Q: The target is a SnoaL-like polyketide cyclase from an unclassified Mycobacterium.

Target sequence: MVSQVVLVVLDEYYAVMNRHDIGGIADVVTDDVIVHDDLFVDHIIRGSGEFRAAFEDLWKAVPDLRFTEMHDPFLADGAPRCAVHGRMTGTLVSEFSTFGWTRVGGSVDVEYMAVYEVAVDRISYIRLCLNPTIAAAQVGDPELKTRQINAA

Starting binder: SHYSEEDLENVGAMIEMVLQLIEDVRERAARSRRREDREEDERLSHMLKRLLRMLLRMYHEMEQEQERERRQ

A model of the two together, with the target as the first chain:
Amino acid sequence: MVSQVVLVVLDEYYAVMNRHDIGGIADVVTDDVIVHDDLFVDHIIRGSGEFRAAFEDLWKAVPDLRFTEMHDPFLADGAPRCAVHGRMTGTLVSEFSTFGWTRVGGSVDVEYMAVYEVAVDRISYIRLCLNPTIAAAQVGDPELKTRQINAA
Amino acid sequence: SHYSEEDLENVGAMIEMVLQLIEDVRERAARSRRREDREEDERLSHMLKRLLRMLLRMYHEMEQEQERERRQ
């Protein structure tokens, strides 16, 4: 039952995020969700409001942004937690300064690993691990990205 | 409002049943060739997932109430 609930919640979360459904975010993450995503360098997103605002802006810059599970999630035995080996793809249609993405028309295509935790019926925690330098090589300015990292 | 152990078991059984229906619809949709059939299965899946969320919240509330009563 626990693992089946996790899979249903995760599937709904990916559906919302892949539809770019701003209004649906509150249905799939908790009000106090914690999101630690390596693309948001040195920052932890706290709360569904901040999460929604961040993705609303990102979706304007990358209107075809998509997260795809590369295979079935890894499930925790008896715990409301899973891990995903995923792929993030999209096309940059306007600059997105938060990530240092400046190469308009370029395509992002990056593998990631993520851990999700579920509280009752919604995701309460996300840890998304990826190498932001790979994305920067695709759609960023390598010199600007390096300077931003060293200044943080 | 006081919930019996039988009430919890009944809601738990409903949750398991809805989880099975979601999986059955998912498997049927994967075999469907027609767009219209897949779109109908998507609507059914959304309705079932909404029902699941309601049942999960109900089950959680009932568990919390039962714990409070045992502490009193």
């Amino acid at each position: 039952m626990v693992s089946q609930v996790v899979l249903v919640v995760l599937d709904e979360y990916y559906a919302v995020m892949n539809r770019h459904d701003i209004g649906g975010i509150a249905d799939v993450v908790t009000d106090d969700v914690i999101v630690h995503d390596d693309l948001f360098v040195d920052h932890i997103i706290r709360g569904s409001g901040e999460f929604r605002a961040a993705f609303e802006d990102l979706w304007k810059a990358v209107p075809d942004l998509r997260f795809t599970e590369m295979h079935d999630p890894f499930l925790a035995d008896g715990a409301p937690r899973c891990a995903v080996h995923g792929r993030m793809t999209g096309t940059l249609v306007s600059e997105f300064s938060t990530f240092g993405w400046t190469r308009v028309g370029g395509s992002v295509d990056v593998e990631y690993m993520a851990v999700y935790e579920v509280a009752v019926d919604r995701i309460s925690y996300i840890r998304l691990c990826l190498n932001p330098t790979i994305a920067a090589a695709q759609v960023g300015d390598p010199e600007l990205k390096t300077r931003q990292i060293n200044a943080a | 409002s006081h919930y019996s152990e039988e009430d919890l078991e009944n809601v738990g059984a409903m949750i398991e049943m809805v989880l099975q229906l979601i999986e059955d619809v998912r498997e049927r949709a994967a075999r469907s060739r027609r767009r219209e059939d897949r779109e109908e299965d998507e609507r059914l899946s959304h309705m079932l997932k909404r029902l699941l969320r309601m049942l999960l919240r109900m089950y959680h509330e009932m568990e919390q109430e039962q714990e409070r009563e045992r502490r009193q």

A: Every structure and outcome here is a computed prediction, not a laboratory measurement.

Q: I only have budget for variants that improve binding. Does R43E+K49G qualify?

A: It doesn't; predicted binding drops. Both sit on the binder's second helix. R43 has no steady contact, but K49 lies against target V8 and forms a salt bridge with target E12. Glycine can do neither and weakens helices, which may explain why the variant has no reliable placement.

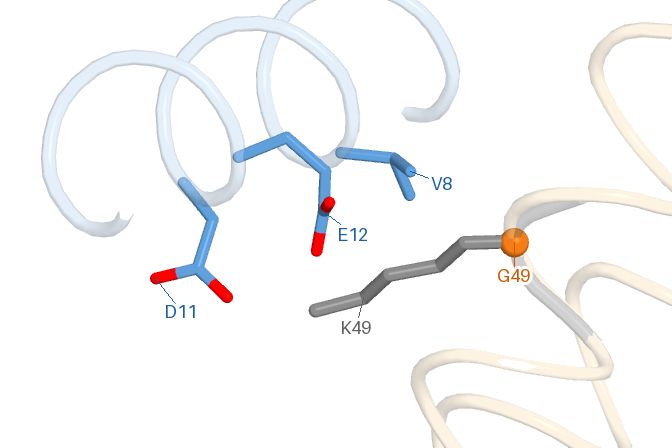
K49G overlaid on the parent's pose near target V8, D11 and E12, with the old side chain gray, the new orange and target residues blue. Each close-up shows one of several predicted models, with close polar atoms joined by dashes; only those that persist from model to model count as bonds in the text.

Q: Should I expect R43E+R53L to leave binding intact, or change it?

A: Expect a change for the worse, with an uncertain pose. R53 rests against target D121, and both changes remove positive charge facing an acidic target. Either could be responsible.

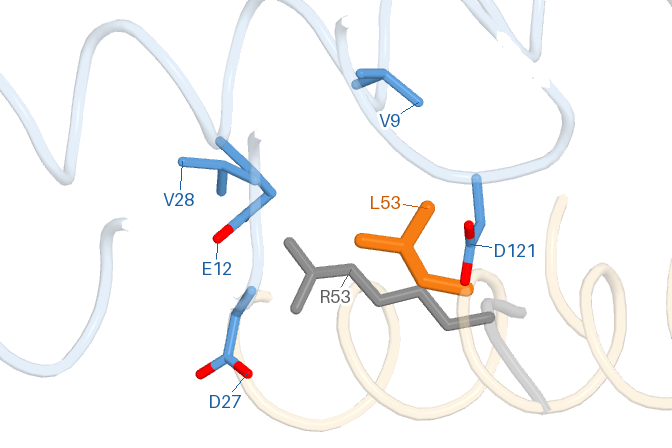
R53L near target V9, E12 and D121.

Q: Imagine the parent with R26N+R53S. How would its affinity compare?

A: Lower, by prediction. R26, on the first helix, pairs with target D11. Short, neutral replacements would forfeit that salt bridge and R53's reach toward target D121, though the new pose is too doubtful to confirm it.

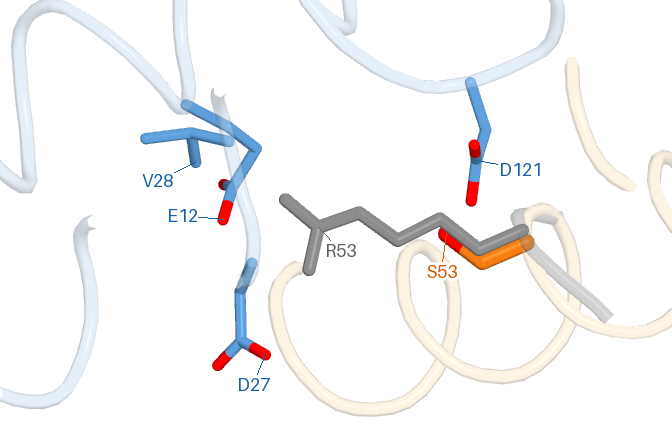
R53S overlaid on the parent's pose near target E12, D27 and D121.

Q: I'm worried E16Y+L52P might wreck binding. Should I be?

A: Yes, binding is predicted to worsen, and no clear pose emerges. E16 only grazes target M1, whereas L52 packs against target V8. A helix-breaking proline there is the likelier culprit.

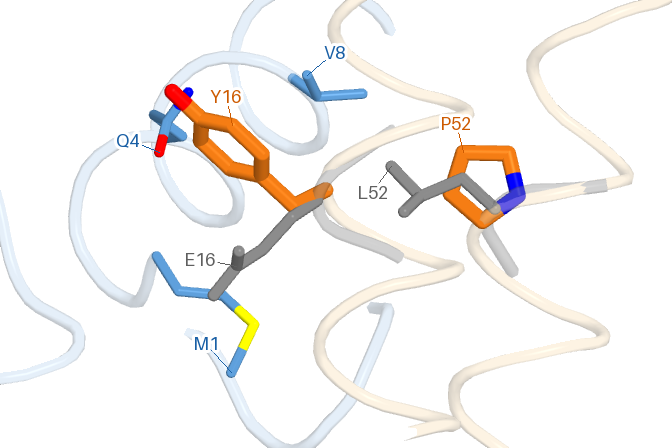
E16Y+L52P overlaid on the parent's pose near target M1, Q4 and V8.

Q: Before I order E27A+H60Y, does it hurt binding?

A: Yes, modelled binding suffers. The binder's E27 makes no lasting contact, and H60 leans on target V120. With the variant's placement unresolved, the contacts don't reveal which change matters.

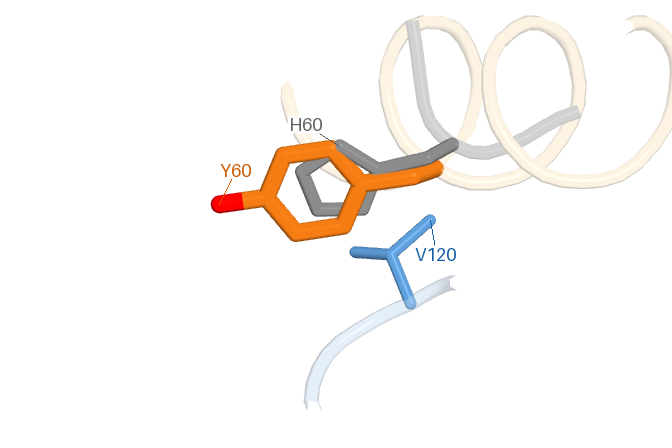
H60Y beside target V120.

Q: Is the interaction likely to be reinforced by L19E+L56E?

A: No, likely undermined. L19 covers target Q4 and V5, while L56 meets target V5 and D121. Glutamates would bring charge onto a greasy patch and beside an aspartate, plausibly why no convincing pose remains.

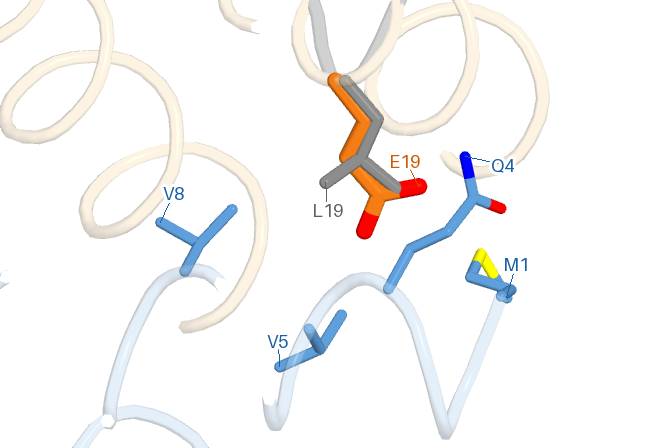
L19E overlaid on the parent's pose near target Q4, V5 and V8.

Q: Does L56S+R57K qualify as an improvement?

A: It doesn't; computed binding falls and the pose is uncertain. Serine would give up L56's hydrophobic cover of target V5. Lysine keeps the charge that R57 uses to pair with target D121, so I suspect the serine more.

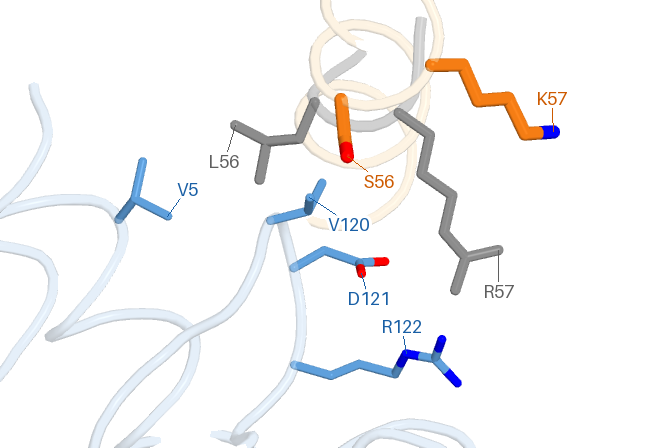
L56S+R57K overlaid on the parent's pose near target V5, V120, D121 and R122.

Q: Would G12M+L52W leave binding intact, or change it?

A: Change it, for the worse, in the prediction. G12 just brushes target M1, and L52 sits on target V8. Both replacements add bulk and might crowd the interface, but there is no dependable pose to check.

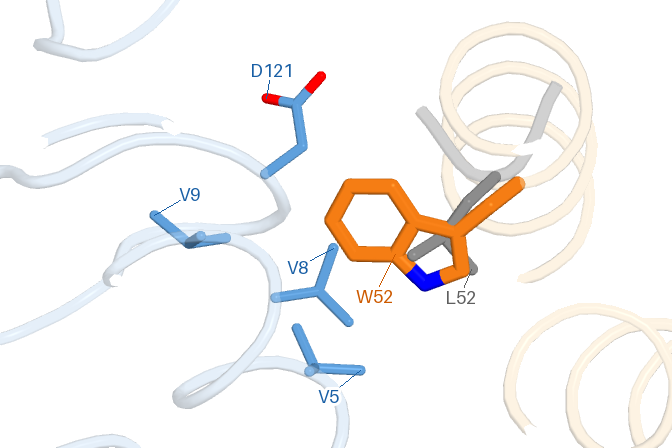
L52W near target V5, V8, V9 and D121.

Q: How would affinity compare with L52F+R53L?

A: Higher, as modelled, and this becomes the parent. Where L52 touches only target V8, phenylalanine spans M1, V5 and V8. L53 keeps the contact with target D121 and adds V8 and V9. Both seem to suit this hydrophobic helix face, though neither is tested alone.

The surroundings shift too. Binder H46 gains a hydrogen bond to target E12, R50 replaces K49 as its salt-bridge partner, and R57 reaches target V120. Binder I22 leaves target V8, and L56 leaves target D121.

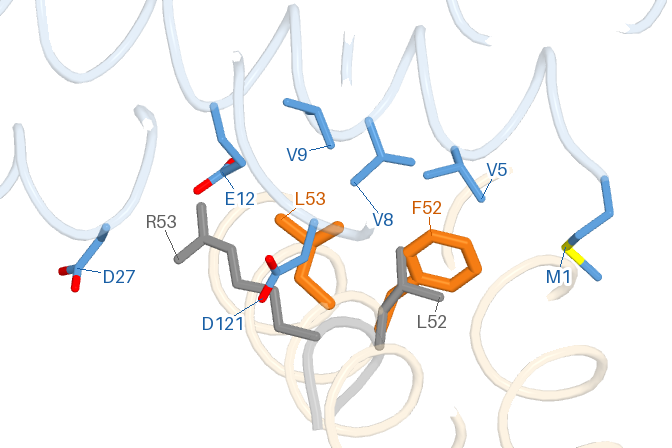
L52F+R53L near target M1, V5, V8, V9 and D121.

Q: Should I worry about M14Q?

A: No, it is predicted to enhance binding, and it carries forward. Neither residue at this first-helix position holds a contact with the target, so the interface doesn't explain the gain.

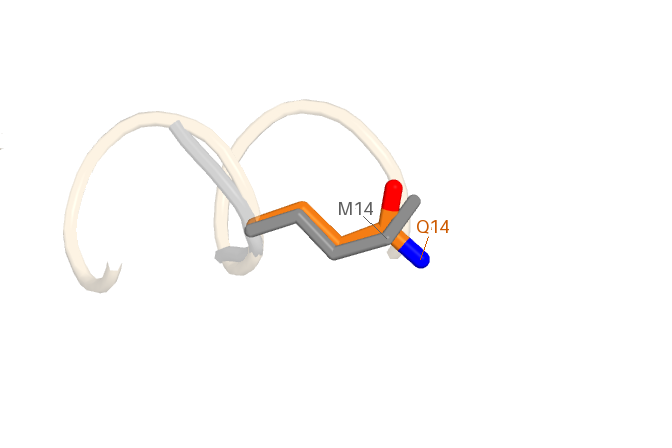
M14Q, with no target residue close enough to draw.

Q: Before L19N+H46K goes on the order sheet, does it hurt binding?

A: Yes, predicted binding suffers badly, with no trustworthy pose. L19 now packs against target M1 and Q4, and asparagine is a polar substitute for that greasy side chain. Lysine could pair with target E12, but may not reproduce H46's hydrogen bond to it.

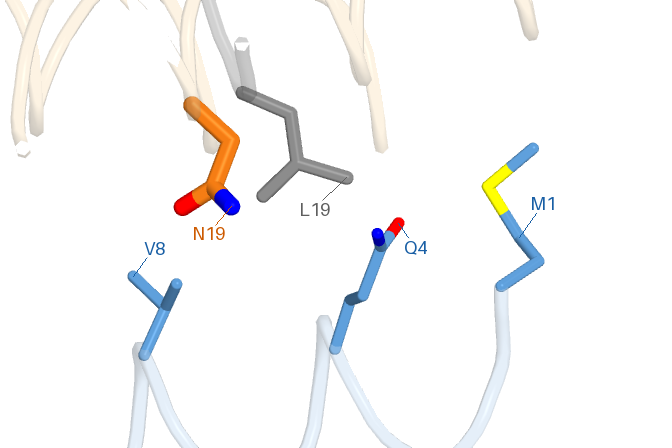
L19N near target M1, Q4 and V8.

Q: Is K49G+L53K likely to reinforce the interaction?

A: No, it likely undermines it severely, leaving the placement unclear. K49 now lies along target V8, D11 and E12, with a salt bridge to D11. Glycine would lose all that, while lysine at 53 would put a charge where leucine covers target V8.

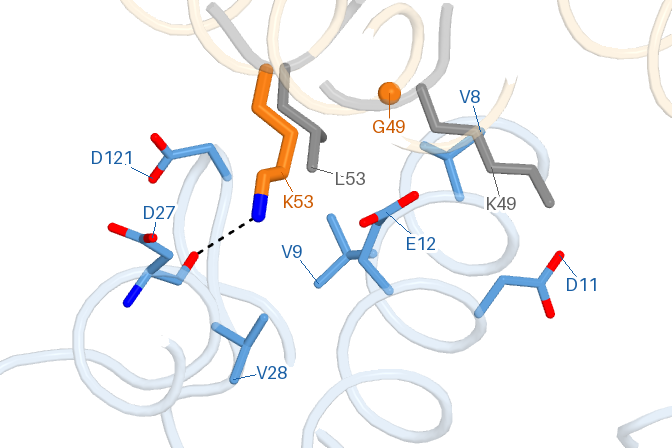
K49G+L53K near target V8, D11, E12 and D121.

Q: Does F52V earn a place in my budget?

A: It doesn't; predicted binding goes down. Valine keeps target V8 but loses M1 and V5, and binder R50's salt bridge to target E12 disappears too. This single change suggests that position 52 needs reach as well as hydrophobicity.

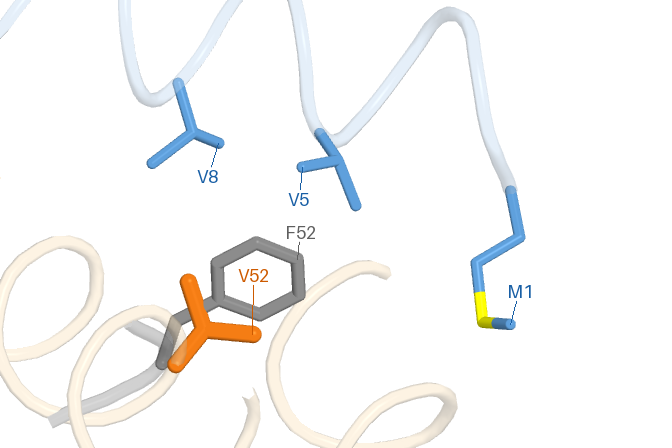
F52V near target M1, V5 and V8.

Q: Should I expect L19I to leave binding intact?

A: No, expect it to be much worse. Isoleucine touches target M1 and Q4 just as leucine does, so the contacts don't account for it. Branching nearer the backbone may fit poorly here.

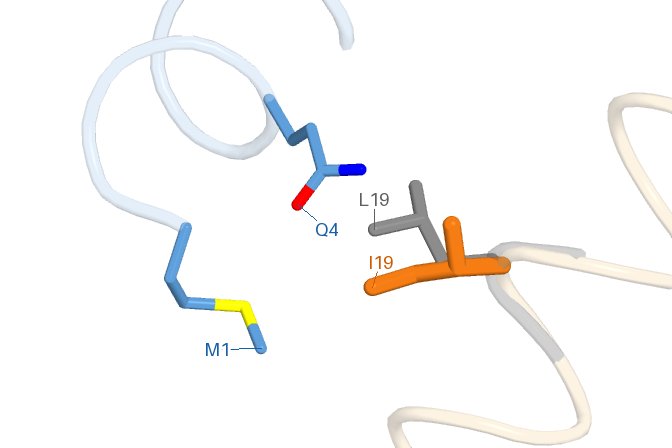
L19I beside target M1 and Q4.

Q: Imagine the parent with H46Y+R50F. How would its affinity compare?

A: Far lower, by prediction, and without a settled pose. H46 and R50 both engage target E12, by a hydrogen bond and a salt bridge respectively. Large, uncharged rings probably serve that carboxylate poorly.

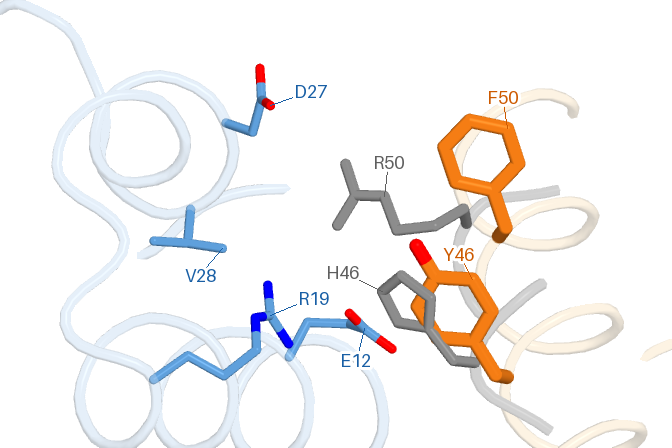
H46Y+R50F near target E12, R19, D27 and V28.

Q: Should I worry about L56I+H60Y?

A: No, predicted binding improves greatly, making this the parent. The partners stay the same: target V5 and V120 for position 56, and V120 for 60. The new shapes may fit those valines more snugly. Neither change is isolated, and H60Y appears in an earlier losing pair, so context may matter.

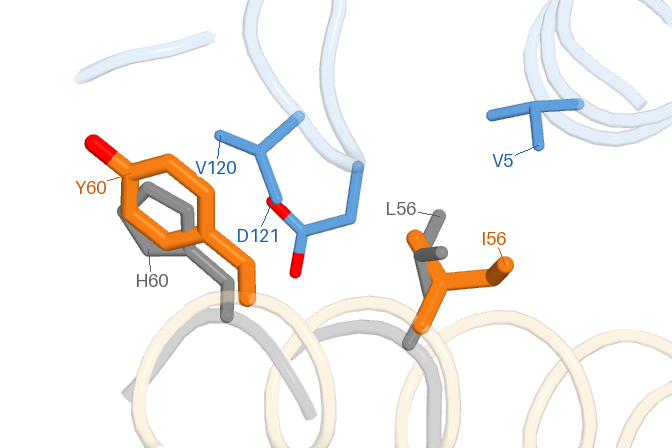
L56I+H60Y near target V5, V120 and D121.

Q: Before I order R26K+E40A, does it hurt binding?

A: Yes, computed binding suffers greatly. In this parent, R26 no longer pairs with target D11. Neither position touches the target steadily, before or after, so the contacts offer no explanation.

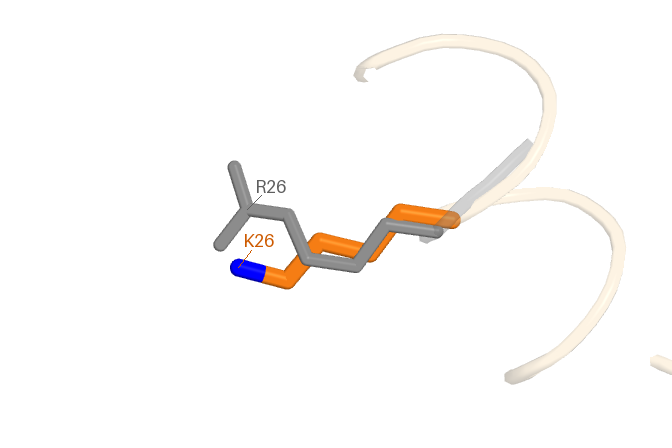
R26K, with no target residue near enough to draw.

Q: Is the interaction likely to be reinforced by R26K alone?

A: No, likely left about as is, and the parent stays. Lysine keeps the charge and, like arginine, has no stable target partner. That points to E40A, alone or in combination, as the cause of the previous loss.

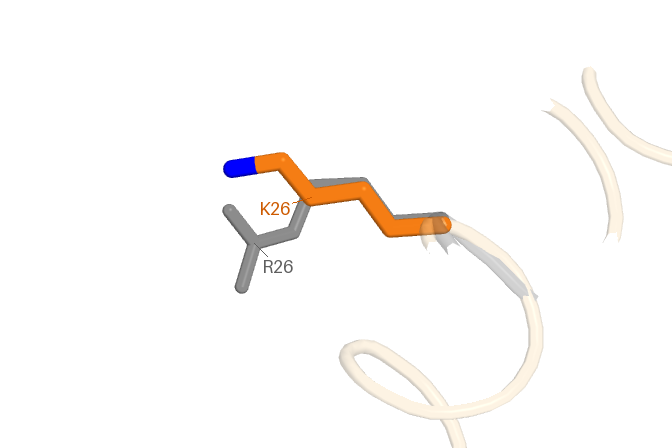
R26K by itself, with no target residue in range.

Q: Which design comes out best overall?

A: The one carrying M14Q+L52F+R53L+L56I+H60Y. It is predicted to bind far better than the start, with a confidently modelled interface.

Final sequence: SHYSEEDLENVGAQIEMVLQLIEDVRERAARSRRREDREEDERLSHMLKRLFLMLIRMYYEMEQEQERERRQ

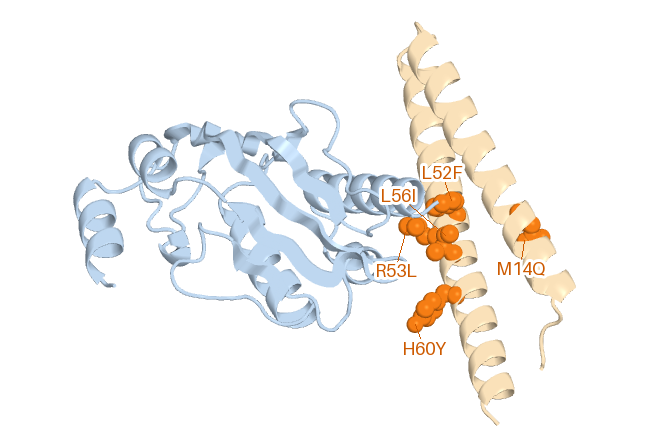
The final complex, with the target pale blue, the binder pale orange and side chains that differ from the start as orange spheres.

Q: What does this target want from a binder?

A: The predictions favor a hydrophobic strip over target M1, V5, V8, V9 and V120. The binder's second helix supplies most of it, with phenylalanine at 52, leucine at 53, isoleucine at 56 and tyrosine at 60. On the first helix, I15 and L19 cover target M1, and leucine at 19 is strongly preferred to isoleucine.

Around that strip, they favor positive charges and hydrogen-bond donors facing the target's acids: binder H46 and R50 for E12, K49 for D11, and R57 for D121. R50 also hydrogen-bonds to the backbone of target D27.

Avoid shrinking F52 to valine. Paired changes also argue, less directly, against polar or charged residues in the strip, glycine at 49, proline or tryptophan at 52, and tyrosine at 46 with phenylalanine at 50. Positions without target contacts deserve care too, since changes at binder 14 and probably 40 shift predicted binding.